# Editing a nanobody against ferredoxin

The starting design was a 122-residue nanobody (VHH) that could not be placed on its target with any confidence. That target was ferredoxin, a small iron-sulfur protein that carries electrons.

Target sequence: MAYVITSPCIDVKDGACVDVCPVDCIYEGGRMFYIQPDECIDCGICESICPVAAIYPDDDLPAEEAPFLAANRAYFGAEVTGLGRPGGASGEKHRRDADHPLIAAAPANPDTKAS

Starting design: QVQLQESGGGLVQPGGSLRLSCAASGFTDNIFYMSWVRQAPGEGREWVSSILVGSSTTYYDDSVKGRFTIARDNVKNTLYLLMDSLKSDDTAVYYCTTLVAGGGRRPYRYVWGQGTQVTVSS

Modelled complex:
Amino acid sequence: MAYVITSPCIDVKDGACVDVCPVDCIYEGGRMFYIQPDECIDCGICESICPVAAIYPDDDLPAEEAPFLAANRAYFGAEVTGLGRPGGASGEKHRRDADHPLIAAAPANPDTKAS
Amino acid sequence: QVQLQESGGGLVQPGGSLRLSCAASGFTDNIFYMSWVRQAPGEGREWVSSILVGSSTTYYDDSVKGRFTIARDNVKNTLYLLMDSLKSDDTAVYYCTTLVAGGGRRPYRYVWGQGTQVTVSS
Repeated sequence: MAYVITSPCIDVKDGACVDVCPVDCIYEGGRMFYIQPDECIDCGICESICPVAAIYPDDDLPAEEAPFLAANRAYFGAEVTGLGRPGGASGEKHRRDADHPLIAAAPANPDTKAS
Repeated sequence: QVQLQESGGGLVQPGGSLRLSCAASGFTDNIFYMSWVRQAPGEGREWVSSILVGSSTTYYDDSVKGRFTIARDNVKNTLYLLMDSLKSDDTAVYYCTTLVAGGGRRPYRYVWGQGTQVTVSS
């Protein structure tokens, strides 16, 4: 079981979740953060700290956010970044200016301060 | 406001086919993906399929791959779900939902239709 970052994170990218993750499995993309599901230890701290409530466990994910489960995993695959399982975000080392197509398709939200 | 209206549900025998429609109206410029979600009696909501508006990339739950096809008419702002080889466990209320950009201080939010009933029984 792992946690999943979903639509409220798009163009927000608050970053509190990155700071609290004990295994450093939350990676920065262009418009959203992504959780590496094979590195996640299912601790839930990221969910409790997210100011926009974007993070859910994969077995309690709202049905409308279900595509984000695959999007978080696919971000690390060859179809997006190819990062695989890096073993930790390590600050900016594995930051990519890329997003899964689901997130990349989202129109800009002019009221966000994420960038 | 975006408003969604589903139609096309009905009673069909196992192995049969149906086409559901979801008409979007109102301020539709900020729609970027649309989804079908279903709910069987006494069950939670289950995601069925999604389509990205721009690229027309499609996504399906494993339980419906090869049987259901999602499509969208960008001119009419209408989403379709073509359902073939229907089974009794496809019986549910089918909802259309879309994620739209919020105004003001809101991030993105989901808009839902009222649902259309699909019943598969002999």

Every structure and binding effect described here was predicted by computation, not measured. Each variant was made from the best design so far, called the reference, and compared with it. Residues are numbered sequentially along each chain, not by an antibody scheme.

## 1. Y59->R

The edit replaced a CDR2 tyrosine, whose contacts were unknown, with positively charged arginine. Predicted affinity fell, and Y59 stayed. The variant had no reliable pose either, so no particular interaction could account for the loss.

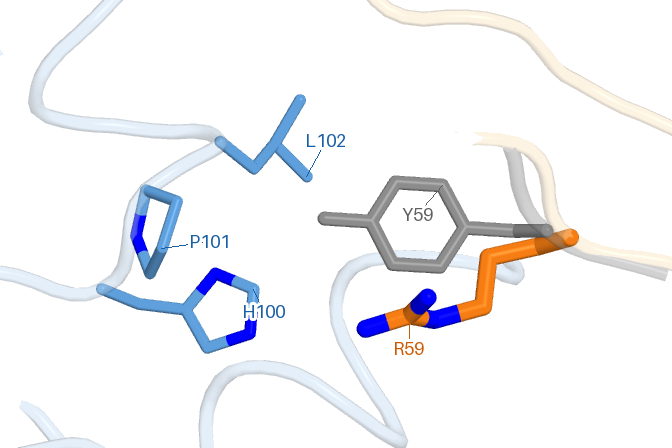
Y59->R beside target H100, P101 and L102, with the old side chain in gray, the new one in orange and target residues in blue. These views use one predicted model apiece and draw its polar contacts as dashes; only those that persist from model to model count as bonds in the text.

## 2. N30->Y

In CDR1, a small polar asparagine with no established partner became a bulky tyrosine. Predicted affinity was about the same, and the edit was not kept. The pose remained uncertain, leaving no evidence of what the ring might touch.

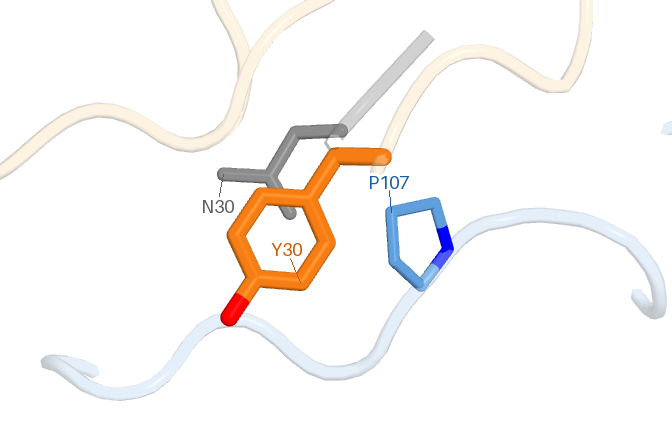
N30->Y shown with target P107.

## 3. R105->K

This edit exchanged one positive side chain for another in CDR3, where the arginine's contacts were undefined. The variant was predicted to bind about as tightly as the reference, which stayed in place. It still lacked a dependable pose, although a neutral result was consistent with such similar chemistry.

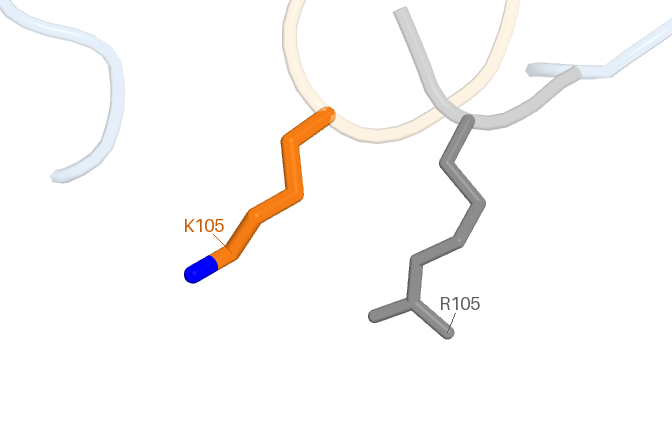
R105->K, with the old binder laid onto the new pose and no target residue near enough to draw.

## 4. F32->I

Branched isoleucine replaced the CDR1 phenylalanine, which had no assignable contacts. The variant was predicted to bind more weakly, so F32 was retained. Both residues are hydrophobic, suggesting that the ring's size or flat shape mattered, but there was no trustworthy pose to check this against.

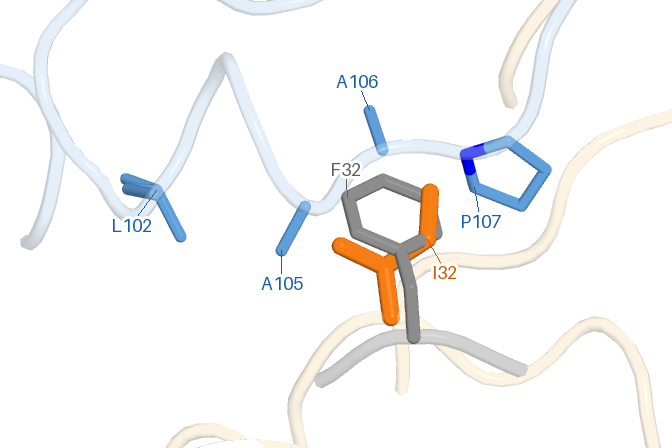
F32->I among target L102, A105, A106 and P107.

## 5. Y33->F

The edit removed the hydroxyl from a CDR1 tyrosine whose partners were unknown. Predicted affinity rose, and the variant became the reference.

The nanobody now had a credible pose, with F33 resting against target P67 and L102. These nonpolar residues belong to separate helical stretches. A hydroxyl is costly to bury without a hydrogen-bond partner, so removing it probably let the ring settle onto this patch.

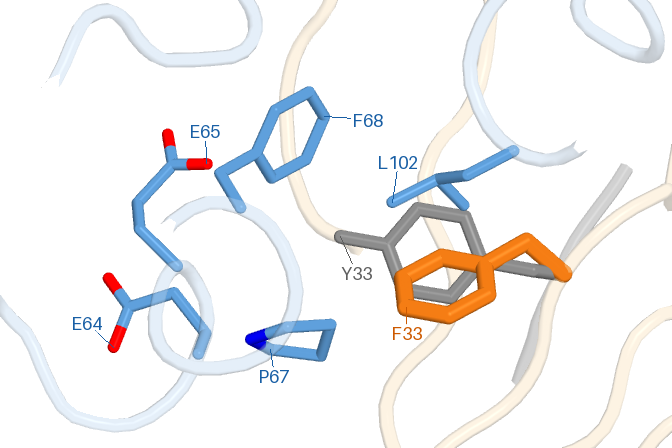
Y33->F with target E64, E65, P67, F68 and L102.

## 6. F33->T

Small, polar threonine replaced the ring that lay against target P67 and L102. This lowered predicted affinity, and F33 stayed. T33 still reached target L102 but no longer P67. Taken with the tyrosine result, this suggested that the position needed a side chain both large enough to span the two residues and nonpolar at its tip.

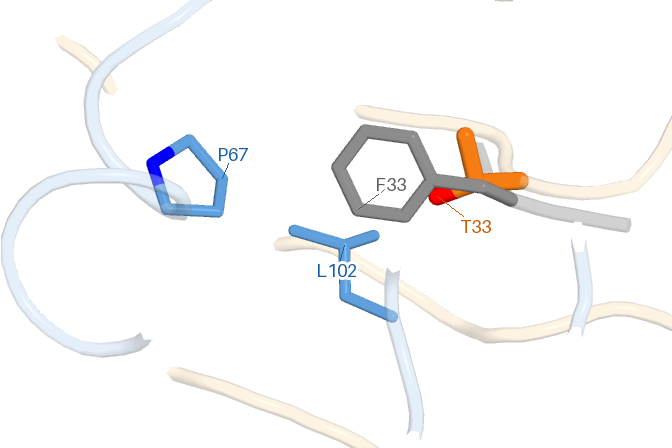
F33->T beside target P67 and L102.

## 7. G104->H

G104 in CDR3, which only grazed target D111, became histidine. Predicted affinity hardly moved, and the glycine was kept. The histidine made fuller contact with target D111, but any benefit may have been offset by the cost of stripping away water or restricting the loop. An added contact need not improve a design.

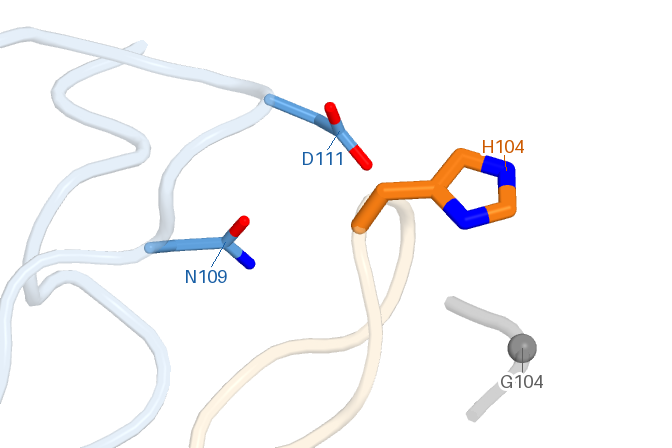
G104->H near target N109 and D111, with the old binder laid onto the new pose.

## 8. Y110->N

Asparagine replaced a CDR3 tyrosine that lay against target E64 and E65, hydrogen bonding to E65 and to the backbone of E64. The variant was predicted to bind more weakly and was set aside.

N110 still touched target E64 and bonded to E65, but lost the backbone bond and the packing against E65. Elsewhere, binder Y108 gained contact with target D11. Asparagine was probably too short to do everything the tyrosine had done.

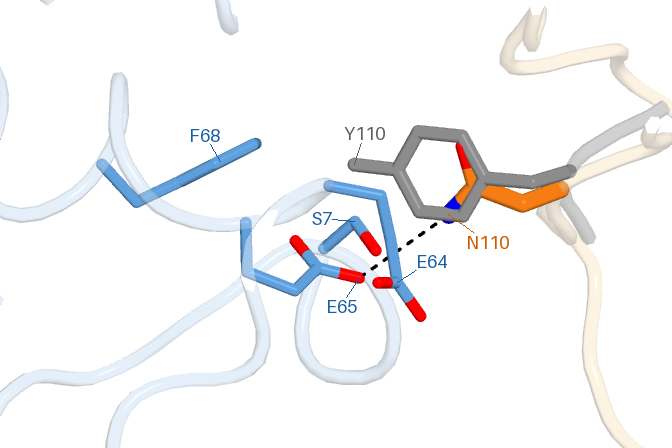
Y110->N with target S7, E64, E65 and F68.

## 9. A101->L

A101 in CDR3, which touched target P110, was enlarged to leucine. Predicted affinity rose, and L101 joined F33 in the reference.

The leucine lay against target P107 and N109 instead of P110. Its longer nonpolar side chain probably covered more of this loop near the target's C-terminus than alanine's methyl group could.

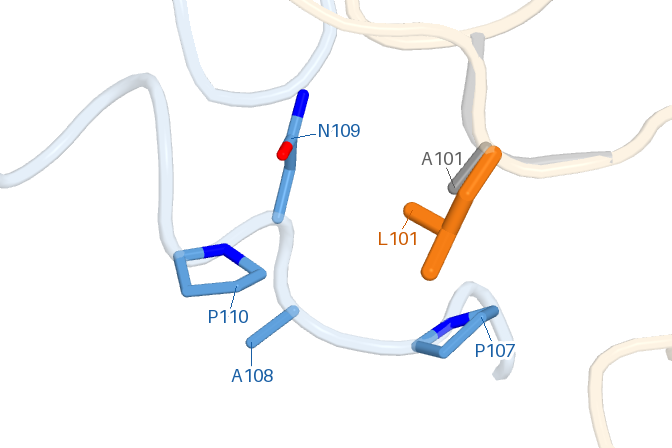
A101->L along target P107, A108, N109 and P110.

## 10. F32->N

The edit put asparagine in place of the CDR1 ring that now rested on target A105, A106 and P107. Predicted affinity fell sharply, and F32 remained.

N32 touched only target A105, forming a hydrogen bond to its backbone. Other contacts disappeared too: binder N30 with target P107, binder F33 with target P67, and binder P107 with target N109. Alanine and proline offer a largely nonpolar surface. Since isoleucine had also fared worse, a broad ring seemed to suit that surface and perhaps steadied the surrounding interface.

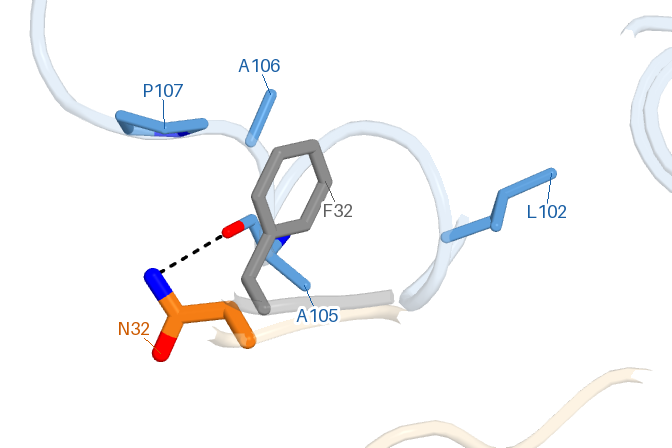
F32->N among target L102, A105, A106 and P107.

## 11. Y108->R

Arginine replaced Y108 in CDR3. The tyrosine had contacted target I10, A106 and P107, with hydrogen bonds to target D11, R31 and the P107 backbone. The variant was predicted to bind more tightly, and R108 was carried forward.

The pose shifted, with R108 touching target P8 and hydrogen bonding to the backbone of target S7 and I10. Binder L99, L101 and P107 lost their packing against target S7, N109 and V12, respectively. Arginine's long reach and ability to donate bonds to backbone carbonyls may have outweighed these losses, though the shift made the cause hard to isolate.

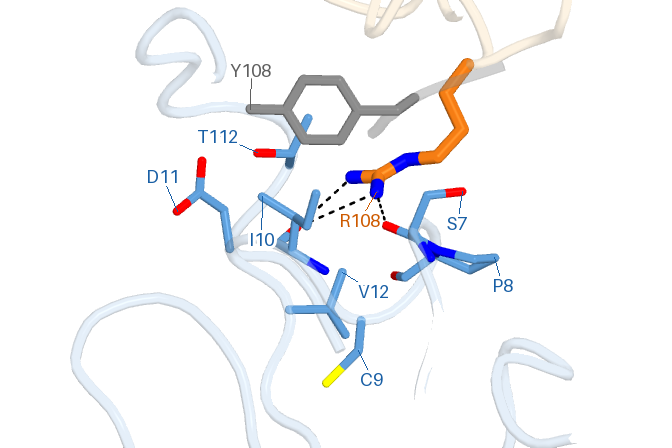
Y108->R with nearby target residues including S7, P8, I10 and D11.

## 12. Y110->K

Lysine replaced the CDR3 tyrosine, which still lay against and hydrogen bonded with target E64 and E65. Predicted affinity dropped steeply, and the edit was discarded.

The variant could no longer be placed reliably. A positive charge beside glutamates looks attractive, but flexible lysine probably could not reproduce the fit of a rigid ring with a well-positioned hydroxyl.

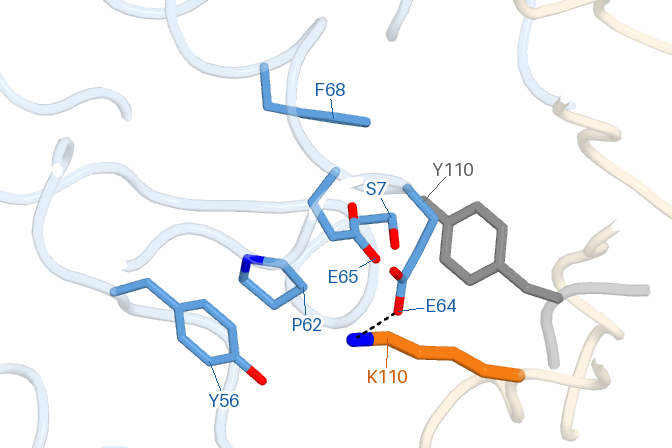
Y110->K with surrounding target residues including S7, E64, E65 and F68.

## 13. Y110->L

The same tyrosine, with its packing and hydrogen bonds to target E64 and E65, became leucine. This variant was predicted to bind far more weakly, so Y110 stayed.

No dependable pose emerged. Leucine supplies nonpolar bulk, but its side chain cannot form hydrogen bonds. Together, the asparagine, lysine and leucine variants suggested that this site rewarded tyrosine's combination of reach, flat surface and polar tip.

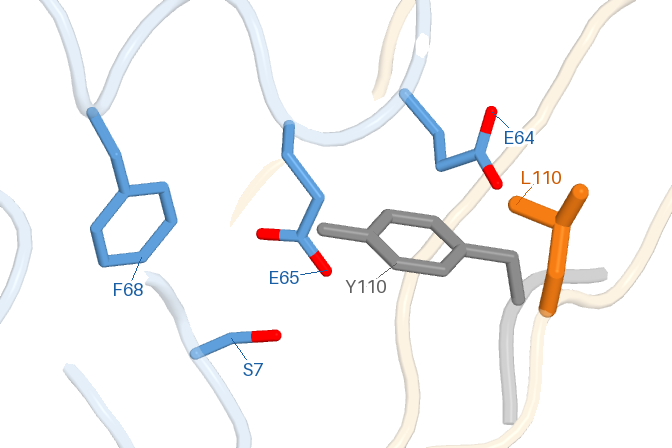
Y110->L beside target S7, E64, E65 and F68.

## 14. L99->R

L99 in CDR3, then in only glancing contact with target S7, became arginine. Predicted affinity fell by a wide margin, leaving the reference unchanged.

The variant had no reliable pose, and the leucine's slight contact did not explain so large a loss. Possibly a long, charged side chain could not fit at the base of CDR3 without disturbing the loop or the interface.

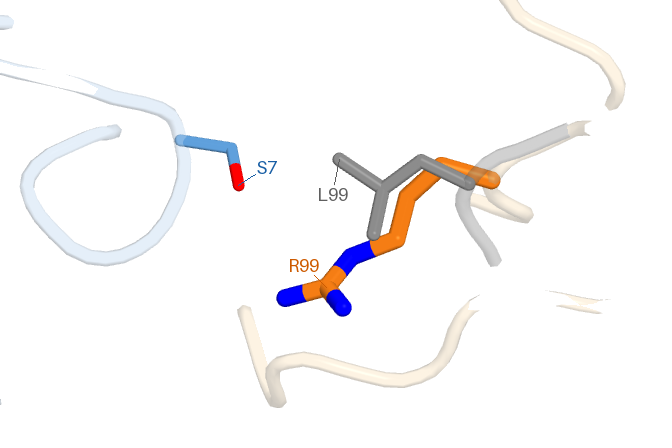
L99->R near target S7, with the variant laid onto the reference's pose.

## 15. N30->G

The edit removed the side chain of N30 in CDR1, which had rested against target P107. Predicted affinity rose, making this variant the reference.

G30 scarcely reached target P107, but contacts changed elsewhere. Binder L99 and L101 regained target S7 and N109, respectively, and the backbone of binder G104 formed a hydrogen bond to target N109. Meanwhile, binder L52 lost target P101, binder L101 lost target P107, and binder R108 lost its bond to the target S7 backbone.

Tyrosine had made little difference here in the starting design, so side-chain bulk seemed unimportant. Glycine's backbone freedom may instead have let the nanobody settle differently.

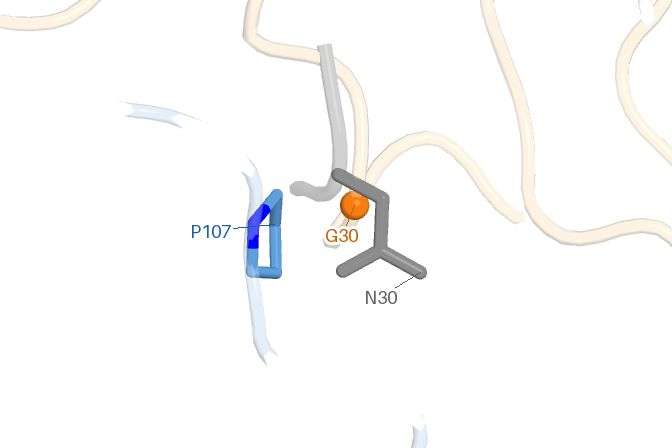
N30->G beside target P107.

## 16. L99->R

Arginine replaced L99 in the G30 reference, where the leucine sat against target S7. The variant was predicted to bind much more weakly, and L99 was retained.

Again the pose became uncertain. The large loss appeared whether the leucine's contact with target S7 was close or marginal, which pointed to trouble accommodating arginine's length or charge.

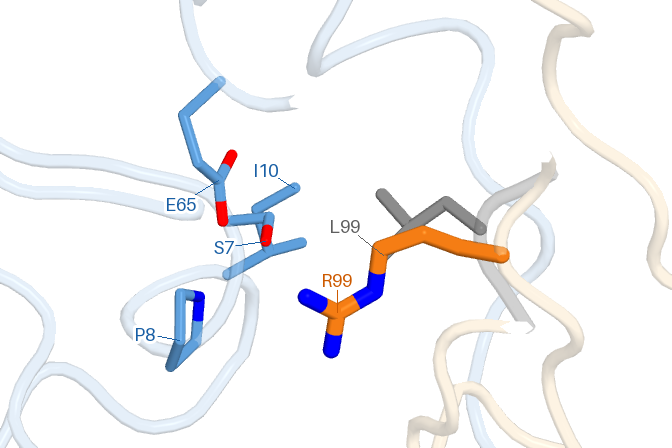
L99->R with target S7, P8, I10 and E65, the variant laid onto the reference's pose.

## 17. R105->K

Lysine replaced R105 in CDR3, which now brushed target D111 and K113. Predicted affinity was essentially unchanged, and R105 stayed. K105 made only faint contact with target N109 and S115. As the same edit had been neutral in the starting design, the position was probably peripheral, although only positive residues were tried there.

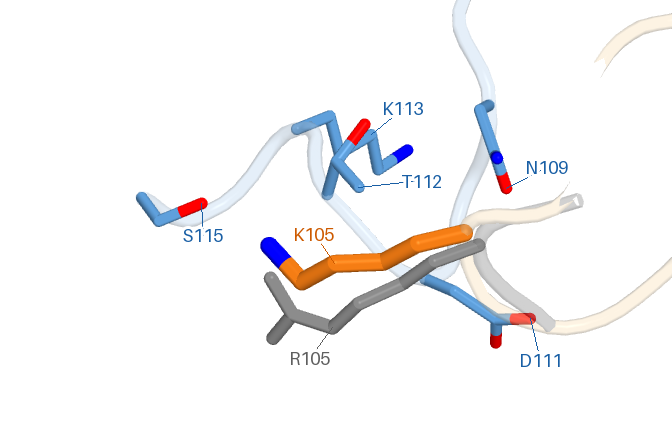
R105->K near target N109, D111, T112, K113 and S115.

## The final design and what the target favored

The best design came from variant 15 and differed from the start by N30->G + Y33->F + A101->L + Y108->R. It was predicted to bind far more tightly than the starting design, with a confidently modelled interface.

Final sequence: QVQLQESGGGLVQPGGSLRLSCAASGFTDGIFFMSWVRQAPGEGREWVSSILVGSSTTYYDDSVKGRFTIARDNVKNTLYLLMDSLKSDDTAVYYCTTLVLGGGRRPRRYVWGQGTQVTVSS

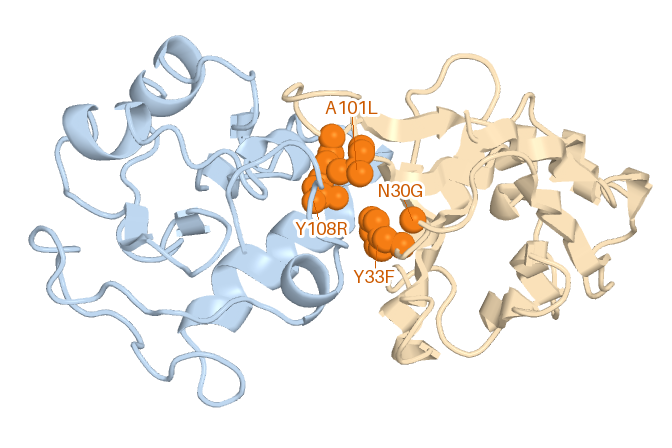
The whole final complex, with ferredoxin in pale blue, the nanobody in pale orange and the side chains that differ from the start as orange spheres.

The predictions favored nonpolar aromatic rings in CDR1, with F32 on target A105, A106 and P107, and F33 spanning target P67 and L102. Glycine was preferred nearby at binder position 30. Binder residues that were never edited extended the interface: CDR2 L52 met target L102, while framework V37, W47 and W112 together covered target A63, E64, A66 and P67.

In CDR3, the predictions favored tyrosine at 110, for both packing and hydrogen bonds with target E64 and E65, and leucines at 99 and 101, against target S7 and N109. Arginine was preferred at 108. In the final pose it touched target I10, formed a salt bridge with target D11 and bonded to the target P107 backbone, though it lay near the like charge of target R31. The backbone of binder G104 bonded to target N109 and D111, and binder P107 rested on target P8 and V52.

The predictions argued against giving up the rings at binder positions 32, 33 and 110, keeping a hydroxyl at 33, or placing arginine at 99 or, in the starting design, at 59. Overall, they favored rings and leucines that fitted the target's surface, combined with well-placed hydrogen bonds, and an opposite charge alone did not make up for losing that fit.